Designing a minibinder against a bacterial stress protein

The target is a bacterial stress protein from Eubacteriales.

Target sequence: MESEAINMAISLTKGQKINLSKADGSQLTNILIGLGWKEVQASGGLFGMFKQKVDVDIDASVLMLDAGGKIPSPEEVIFFNHKDHATGCIHHCGDNLVGGKMGGMDDSEQIQVDLTKVPQGIERIVFVVNIYDCVKRKQHFGMVENAYIRIVDQGSQETIASYNLTEDYSGKTSMIVGEIYHKDGAWKFNAVGQPGYDPGLSEIVAKYR

Starting binder sequence: NEEARRDVEYVYERFLEALRVYMEFPPSERREGIEDSFRNILRYVDAVARRYYRELAEVLRRRMEEATREAQ

Co-folded model of the target and the binder:
């Protein structure tokens, strides 16, 4: 068996950055972002527009930022209520979590990104997670195991890289998991892994307004 | 029924959550998002109603099949 990096794509550590490149070195354009976790407690589902109800309701969202690090408009917040950016560059696959036909993994959430459609002026695409109703339910990310984000070339269905969130997140209720960012004419990925105490998505959004 | 009530209440709370996100933006920018939130809750209520209707139709189907077998 060759090294784990060859067999499972690049295993990222916190703060590591990589180019979003195909095997031949060219720029990836159609990307699947897979986010997964395993709850310590049982979880259920949500109705069709939301994931099925679970004991720990984790939501994944996307914030698209301009060069000043700000969200230009509500259109650039992709979440359970707004799953498709008007340009078609981002699609939140909330209803289709049946396990990995498009990537071969049991992701909890999947987000499709077409980098060729990202509006001019957007420099960063930030992937965040938070726990729904965490204050009332007294829940935090210490109740979650095996959290990860993976980057998939949607054309080949090969996982390019993954980042396993292995730190102790006890007491944390939000997280900037990773980001796609534009630098030197190319798109790159940063394994951010920055936890927070935000009680909801609106508090996260407020930080980028 | 009680299960349907809880599901609708959950959807309403998610609607309020979406509104809080849009309140981070000027009023001139958030109207469409708020309108989409109403459409989403209506779709959810419709989905709950269709599931409930399907359950009723299944009960009726079983009763009709039983009646047909007894008429042999």
């Amino acid at each position: 068996m060759e090294s784990e990096a060859i067999n499972m794509a690049i295993s990222l550590t916190k703060g590591q950055k990589i180019n979003l490149s195909k095997a031949d070195g060219s720029q990836l354009t159609n990307i699947l972002i897979g986010l997964g976790w395993k709850e310590v407690q049982a979880s259920g589902g949500l109705f069709g527009m939301f994931k099925q109800k679970v004991d720990v309701d984790i939501d994944a969202s996307v914030l698209m930022l301009d060069a000043g690090g700000k969200i230009p408009s509500p259109e650039e917040v992709i979440f359970f209520n707004h799953k498709d950016h008007a340009t078609g560059c981002i699609h939140h696959c909330g209803d289709n979590l049946v396990g990995g036909k498009m990537g071969g993994m049991d992701d909890s959430e999947q987000i499709q990104v077409d980098l060729t459609k990202v509006p001019q002026g957007i420099e960063r695409i930030v992937f965040v997670v938070n726990i729904y109703d965490c204050v009332k339910r007294k829940q935090h990310f210490g109740m979650v195991e095996n959290a990860y984000i993976r980057i998939v070339d949607q054309g080949s269905q090969e996982t390019i890289a993954s980042y396993n969130l292995t730190e102790d997140y006890s007491g944390k209720t939000s997280m900037i998991v990773g980001e796609i960012y534009h630098k030197d004419g190319a798109w790159k990925f940063n394994a951010v892994g920055q936890p927070g105490y935000d009680p909801g998505l609106s508090e996260i959004v407020a930080k980028y307004r | 029924n009680e299960e349907a009530r809880r599901d609708v209440e959950y959807v309403y709370e998610r609607f309020l959550e979406a509104l809080r996100v849009y309140m981070e933006f000027p009023p001139s920018e958030r109207r469409e998002g708020i309108e989409d939130s109403f459409r989403n809750i209506l779709r959810y209520v419709d989905a709950v109603a269709r599931r409930y209707y399907r359950e009723l139709a299944e009960v009726l189907r079983r009763r009709m099949e039983e009646a047909t077998r007894e008429a042999q």

All structures and binding effects here come from a computer model and its scoring of the interface, not from measurement.

1. What happens when the binder takes two conservative replacements in helix 1, R14K and V21I? Prediction: The mutant ranks lower than the starting design, which remains the parent sequence. Like arginine, Lys14 forms a salt bridge with target Asp59 and lies against Phe80 and Tyr132. Binder Ile21 keeps valine's contacts with target Phe79, Leu201 and Ser202 and adds Val205. No partner is lost, so the contacts do not explain the decline.

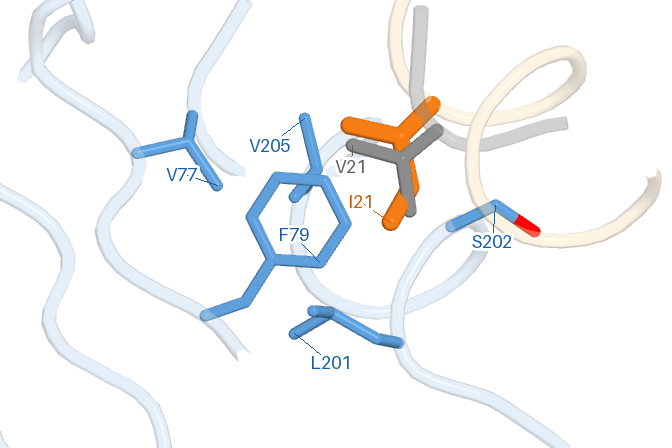
V21I, with the old side chain in gray, the new one in orange, and target Val77, Phe79, Leu201, Ser202 and Val205 in blue. The close-ups each come from a single predicted structure, whose polar contacts are dashed; the text goes by what most predictions agree on, which may be fewer bonds.

2. How do A18F and E24D, which enlarge one side chain of helix 1 and shorten another, affect the design? Prediction: Predicted affinity decreases sharply. In the parent sequence, Ala18 nestles against target Phe79, Phe80 and Asn81, while binder Glu24 meets target Ser202, Val205, Ala206 and Arg209. The mutant cannot be placed reliably on the target. A ring may not fit where alanine's methyl group sits, but either replacement could be responsible.

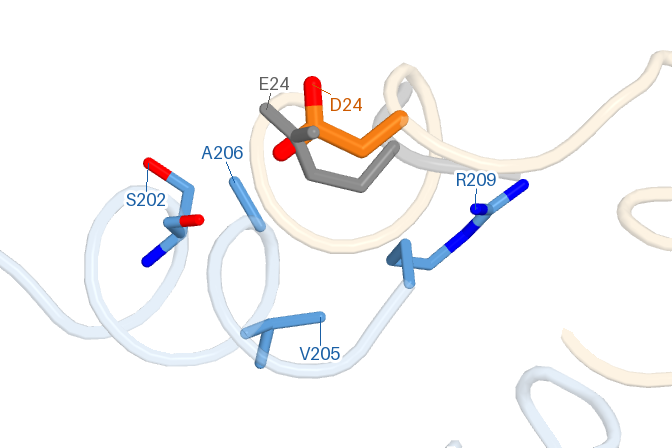
E24D beside target Ser202, Val205, Ala206 and Arg209.

3. What follows from S37A and I41F in helix 2? Prediction: There is a large predicted gain, and this mutant becomes the parent sequence. Binder Ser37 has a hydrogen bond to target Asn81, which the alanine only grazes, and neither isoleucine nor phenylalanine at position 41 holds a lasting target contact here. The contacts leave the gain unexplained. Alanine's preference for helices or altered packing within the binder might contribute.

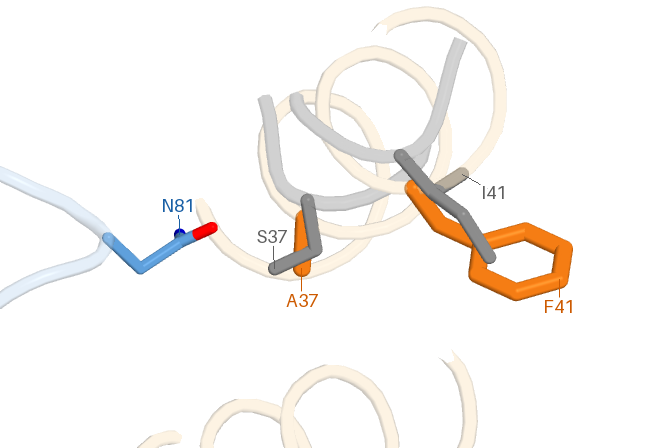
S37A and I41F, shown with target Asn81.

4. What if helix 1 gives up two negative charges through E13G and E24V? Prediction: The ranking is essentially unchanged, and the parent sequence stays. Binder Glu13 only brushes target Tyr132, whereas the glycine makes a backbone hydrogen bond to it. Binder Val24 adds target Ser202 and Arg209 to glutamate's contacts with Val205 and Ala206. Binder Arg14 also gains a salt bridge to target Asp57 and a backbone hydrogen bond to Tyr132. Extra contacts, then, need not improve a design.

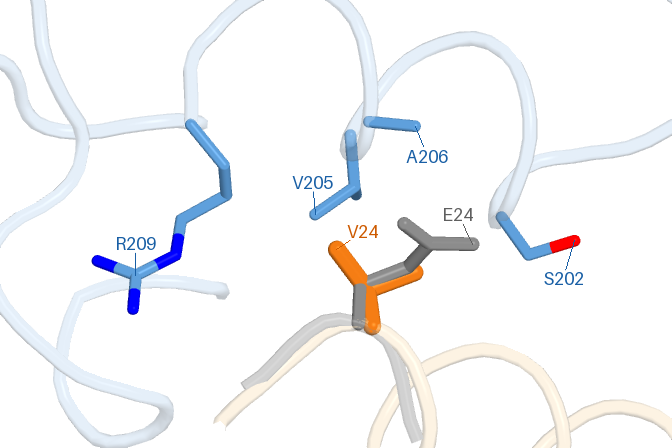
E24V among target Ser202, Val205, Ala206 and Arg209.

5. How does E24V fare when paired with L56P in helix 3? Prediction: Predicted affinity increases, and both replacements are carried forward. Binder Val24 again reaches target Ser202 and Arg209 as well as Val205 and Ala206, whose small nonpolar side chains plausibly suit it. Binder position 56 has no stable target contact before or after. Proline could reshape helix 3, but this pairing cannot assign the gain to either replacement.

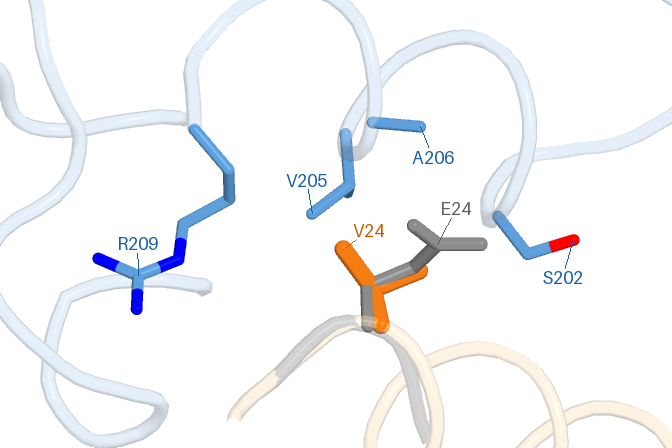
E24V facing target Ser202, Val205, Ala206 and Arg209.

6. What comes of removing a hydroxyl in helix 1 with Y22F and adding one in the following loop with F25Y? Prediction: This mutant is inferior by the score. Binder Phe22 still rests on target Pro74 and Phe79 but cannot make tyrosine's hydrogen bond to Asn81. Binder Tyr25 bonds to the backbone of target Ile71 while losing phenylalanine's contacts with Val77 and Arg209. Binder Glu29 also parts from target Pro74 and Arg209. Either hydroxyl change could be the costly one.

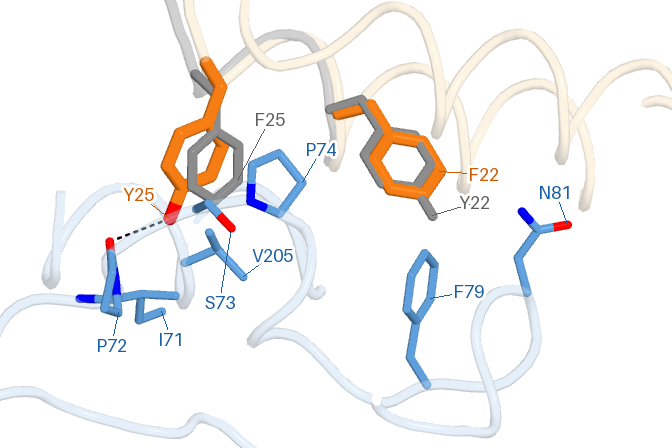
Y22F and F25Y, with target residues including Ile71, Pro74, Phe79 and Asn81.

7. Does reversing a charge in helix 1 with E13R matter? Prediction: Predicted affinity stays about the same, and the replacement is not kept. Where glutamate skims target Tyr132, the arginine forms a salt bridge with target Asp133. It also approaches the target's positive Lys136 and Arg137, so attraction and repulsion may cancel.

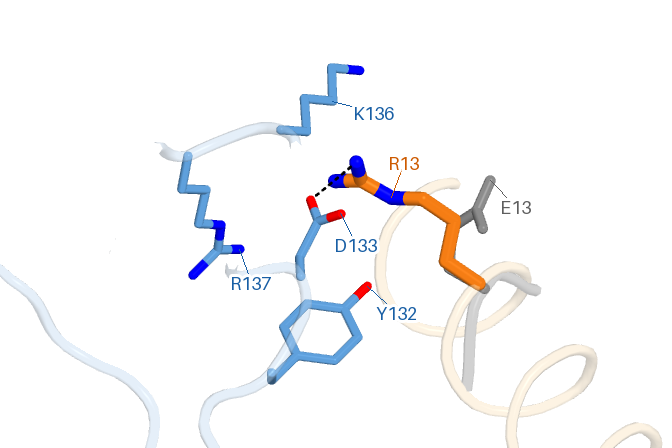
E13R near target Tyr132, Asp133, Lys136 and Arg137.

8. And if E13G alone removes that side chain? Prediction: The mutant ranks about level with the parent sequence, which is retained. Glycine, like glutamate, makes only glancing contact with target Tyr132, although binder Arg14 again picks up a salt bridge to target Asp57 and a backbone hydrogen bond to Tyr132. Since an acid, a base and glycine fare alike, position 13 appears to contribute little.

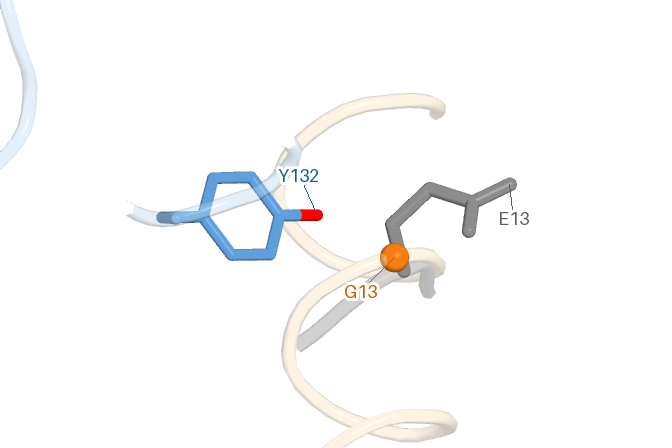
E13G next to target Tyr132.

9. What do E32K and I34V do in helix 2? Prediction: There is no appreciable predicted gain or loss, and neither is adopted. One reverses a charge and the other trims a nonpolar side chain, but neither position engages the target consistently, before or after. That probably accounts for the tolerance.

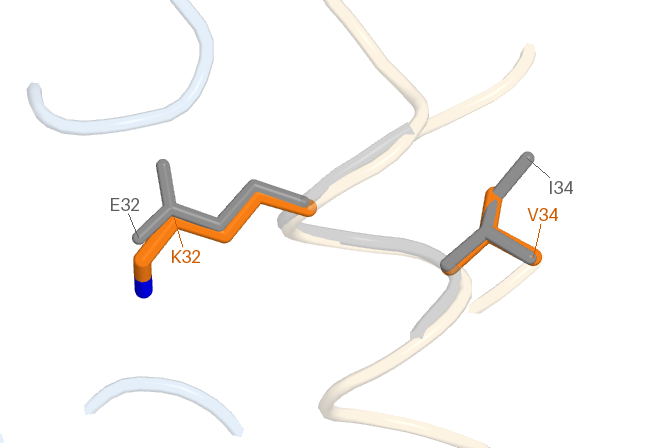
E32K and I34V, with no target residue near enough to draw.

10. Where does the design stand if V24E restores glutamate in helix 1 while D36E lengthens an acid in helix 2? Prediction: It is comparable by the score, so the parent sequence keeps Val24 and Asp36. Binder Glu24 retains target Ser202, Val205 and Ala206 but loses Arg209. Binder Glu36 trades a faint contact with target Asn81 for packing and a hydrogen bond with His82. The effects may offset each other, or both may be small.

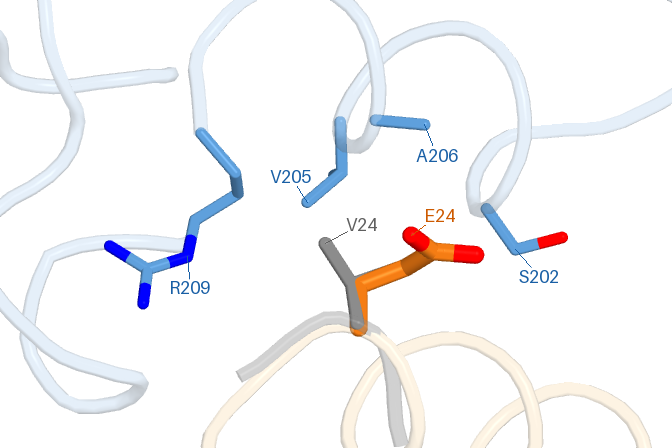
V24E alongside target Ser202, Val205, Ala206 and Arg209.

11. What is the effect of Y53G, which takes an aromatic ring out of a binder loop? Prediction: The mutant ranks higher and becomes the parent sequence. Neither tyrosine nor glycine has a persistent target contact here, and binder Arg14 even loses its packing against target Phe80. The gain belongs to this single replacement, yet the contacts do not explain it. Glycine's backbone freedom may let the loop turn more easily.

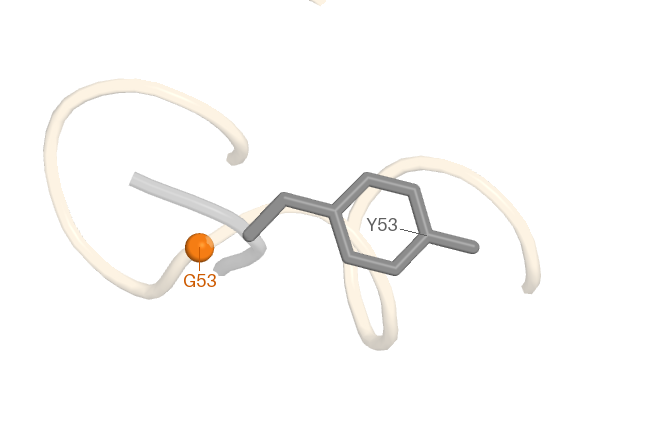
Y53G, with the old binder overlaid on the new pose and no target residue near enough to draw.

12. How does the binder respond to P27A in helix 2 and A57G in helix 3? Prediction: Predicted affinity holds roughly steady, and the parent sequence stands. Neither position has a regular partner on the target in either form. Elsewhere, binder Phe41 gains contact with target Leu97 while binder Glu29 loses target Pro74, shifts with no evident net effect.

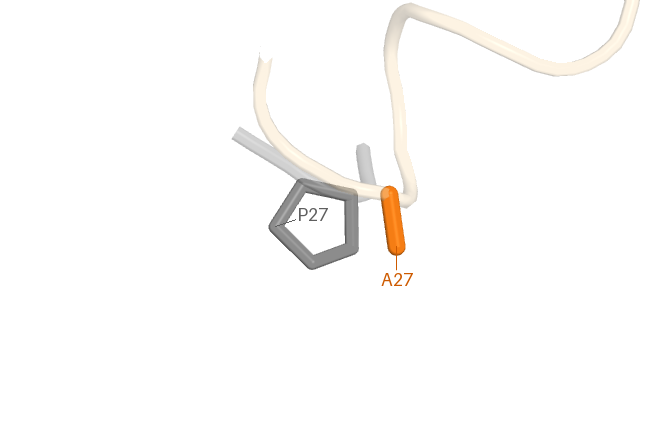
P27A, with no target residue within drawing range.

13. What if A18W puts a bulky ring in helix 1 while F25Y adds a hydroxyl in the loop? Prediction: The mutant ranks far lower. Binder Trp18 touches target Phe79 and Asn81 but loses alanine's contact with Phe80. Binder Tyr25 again bonds to the backbone of target Ile71 and loses Val77. Despite new contacts elsewhere, binder Tyr22 lets go of target Phe79 and Asn81. Tryptophan may be wedging this patch apart, though its share of the loss is not isolated.

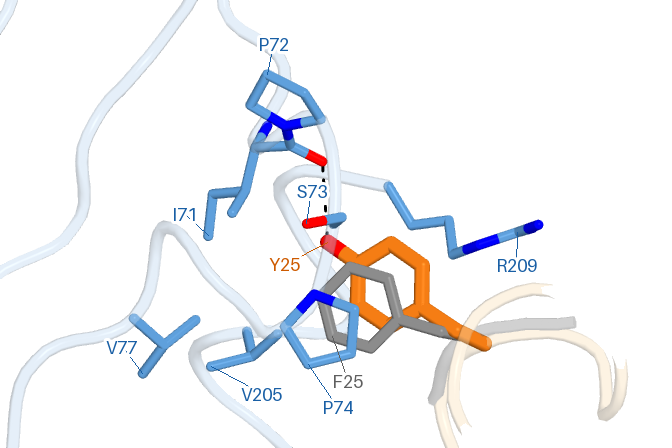
F25Y, with target residues including Ile71, Pro74, Val77, Val205 and Arg209.

14. What results from R14E in helix 1 together with P26W in the adjoining loop? Prediction: Predicted affinity is lower. Binder Glu14 lies against target Tyr132 and Leu97, but arginine's salt bridge to target Asp59 is gone, and binder Glu17 loses its contact with target Tyr132. Binder Trp26, like proline, scarcely reaches target Arg209. The charge reversal is the likelier cause, since an acid is a poor partner for the target's Asp57 and Asp59.

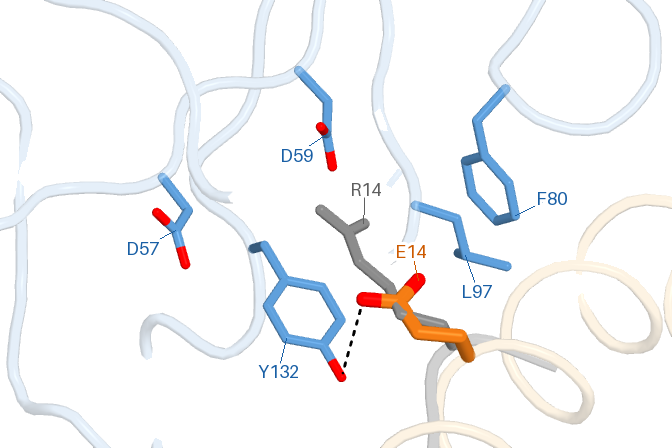
R14E amid target Asp57, Asp59, Phe80, Leu97 and Tyr132.

15. What happens if R14N and E17R move the arginine one turn along helix 1? Prediction: The result is a predicted loss. Binder Arg17 turns glutamate's like-charge approach to target Asp59 into a salt bridge and still lies against Phe80 and Tyr132. Binder Asn14, however, gives up target Asp59 and Tyr132 and touches only Phe80, and binder Glu29 leaves target Pro74. A bridge from position 17 apparently cannot substitute for the original arrangement.

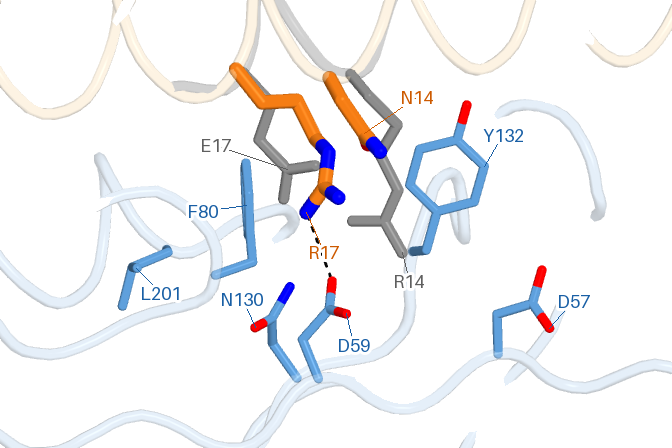
R14N and E17R, with target residues including Asp57, Asp59, Phe80 and Tyr132.

16. How do two amides in helix 1, A18Q and R20N, compare with the parent sequence? Prediction: The mutant is inferior by the score. Binder Gln18 gains a hydrogen bond to target Asn81 and keeps Phe79 but loses Phe80. Binder Glu17 also loses target Phe80, and binder Tyr22 no longer bonds to target Asn81. Position 20 only brushes target Ser202 either way, so crowding at position 18 is the more plausible cause.

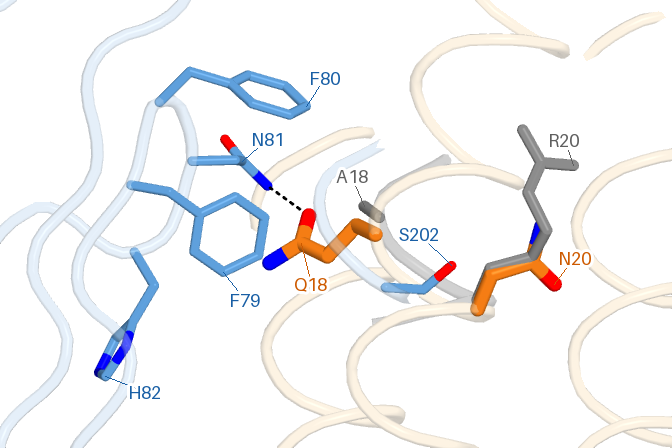
A18Q and R20N with target Phe79, Phe80, Asn81, His82 and Ser202.

17. What if Y22T and F25I exchange aromatic rings in helix 1 and the loop for branched side chains? Prediction: Predicted affinity decreases greatly. Binder Thr22 loses target Phe79 and Asn81 and hardly reaches Pro74. Binder Ile25 keeps target Ile71, Ser73, Pro74 and Val205 but not Val77 or Arg209, and binder Asn40 loses a hydrogen bond to target Asn81. The smaller side chains seem unable to cover the surface that the rings span.

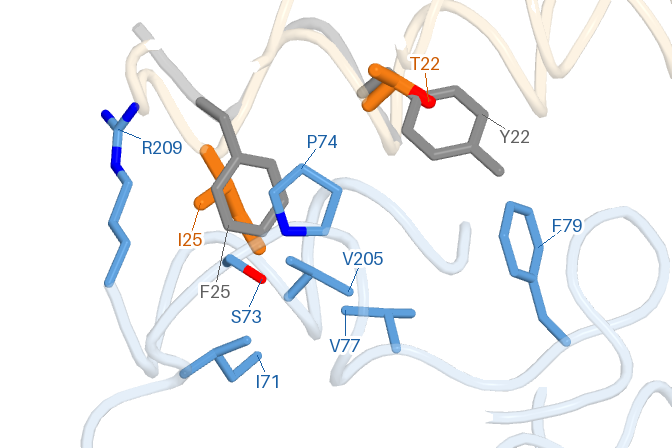
Y22T and F25I, with target residues including Ile71, Pro74, Val77, Phe79 and Arg209.

The best design overall is mutant 11, which carries E24V, S37A, I41F, Y53G and L56P and ranks far higher than the start.

Final binder sequence: NEEARRDVEYVYERFLEALRVYMVFPPSERREGIEDAFRNFLRYVDAVARRYGREPAEVLRRRMEEATREAQ

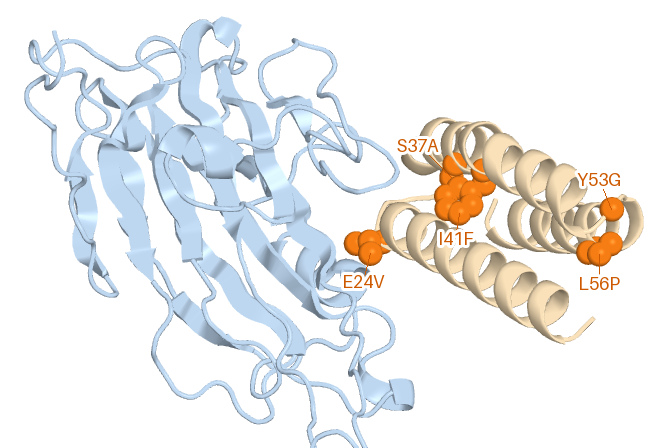
The final complex, with the target in pale blue, the binder in pale orange, and side chains that differ from the start as orange spheres.

What, then, does this target want from a binder? The predictions favor an interface carried by helix 1 and the loop after it. They favor arginine at binder position 14 to pair with target Asp59, a small alanine at 18 against target Phe79, Phe80 and Asn81, and a compact valine at 21 beside target Phe79 and Leu201. Tyrosine at 22 offers a ring to target Pro74 and Phe79 and a hydrogen bond to Asn81, while phenylalanine at 25 fits the nonpolar patch of target Ile71, Pro74, Val77 and Val205. These preferences are inferred from paired replacements.

Around that center, the best design sets binder Val24 against target Val205 and Ala206, binder Glu29 against target Arg209, binder Asn40 against target Asn81, and binder Phe41 against target Phe80. Position 13 is tolerant, and positions without target contacts can matter, as binder Gly53 shows. The predictions argue against larger side chains at 18, giving up arginine at 14, and shrinking the rings at 22 and 25 or moving the hydroxyl between them.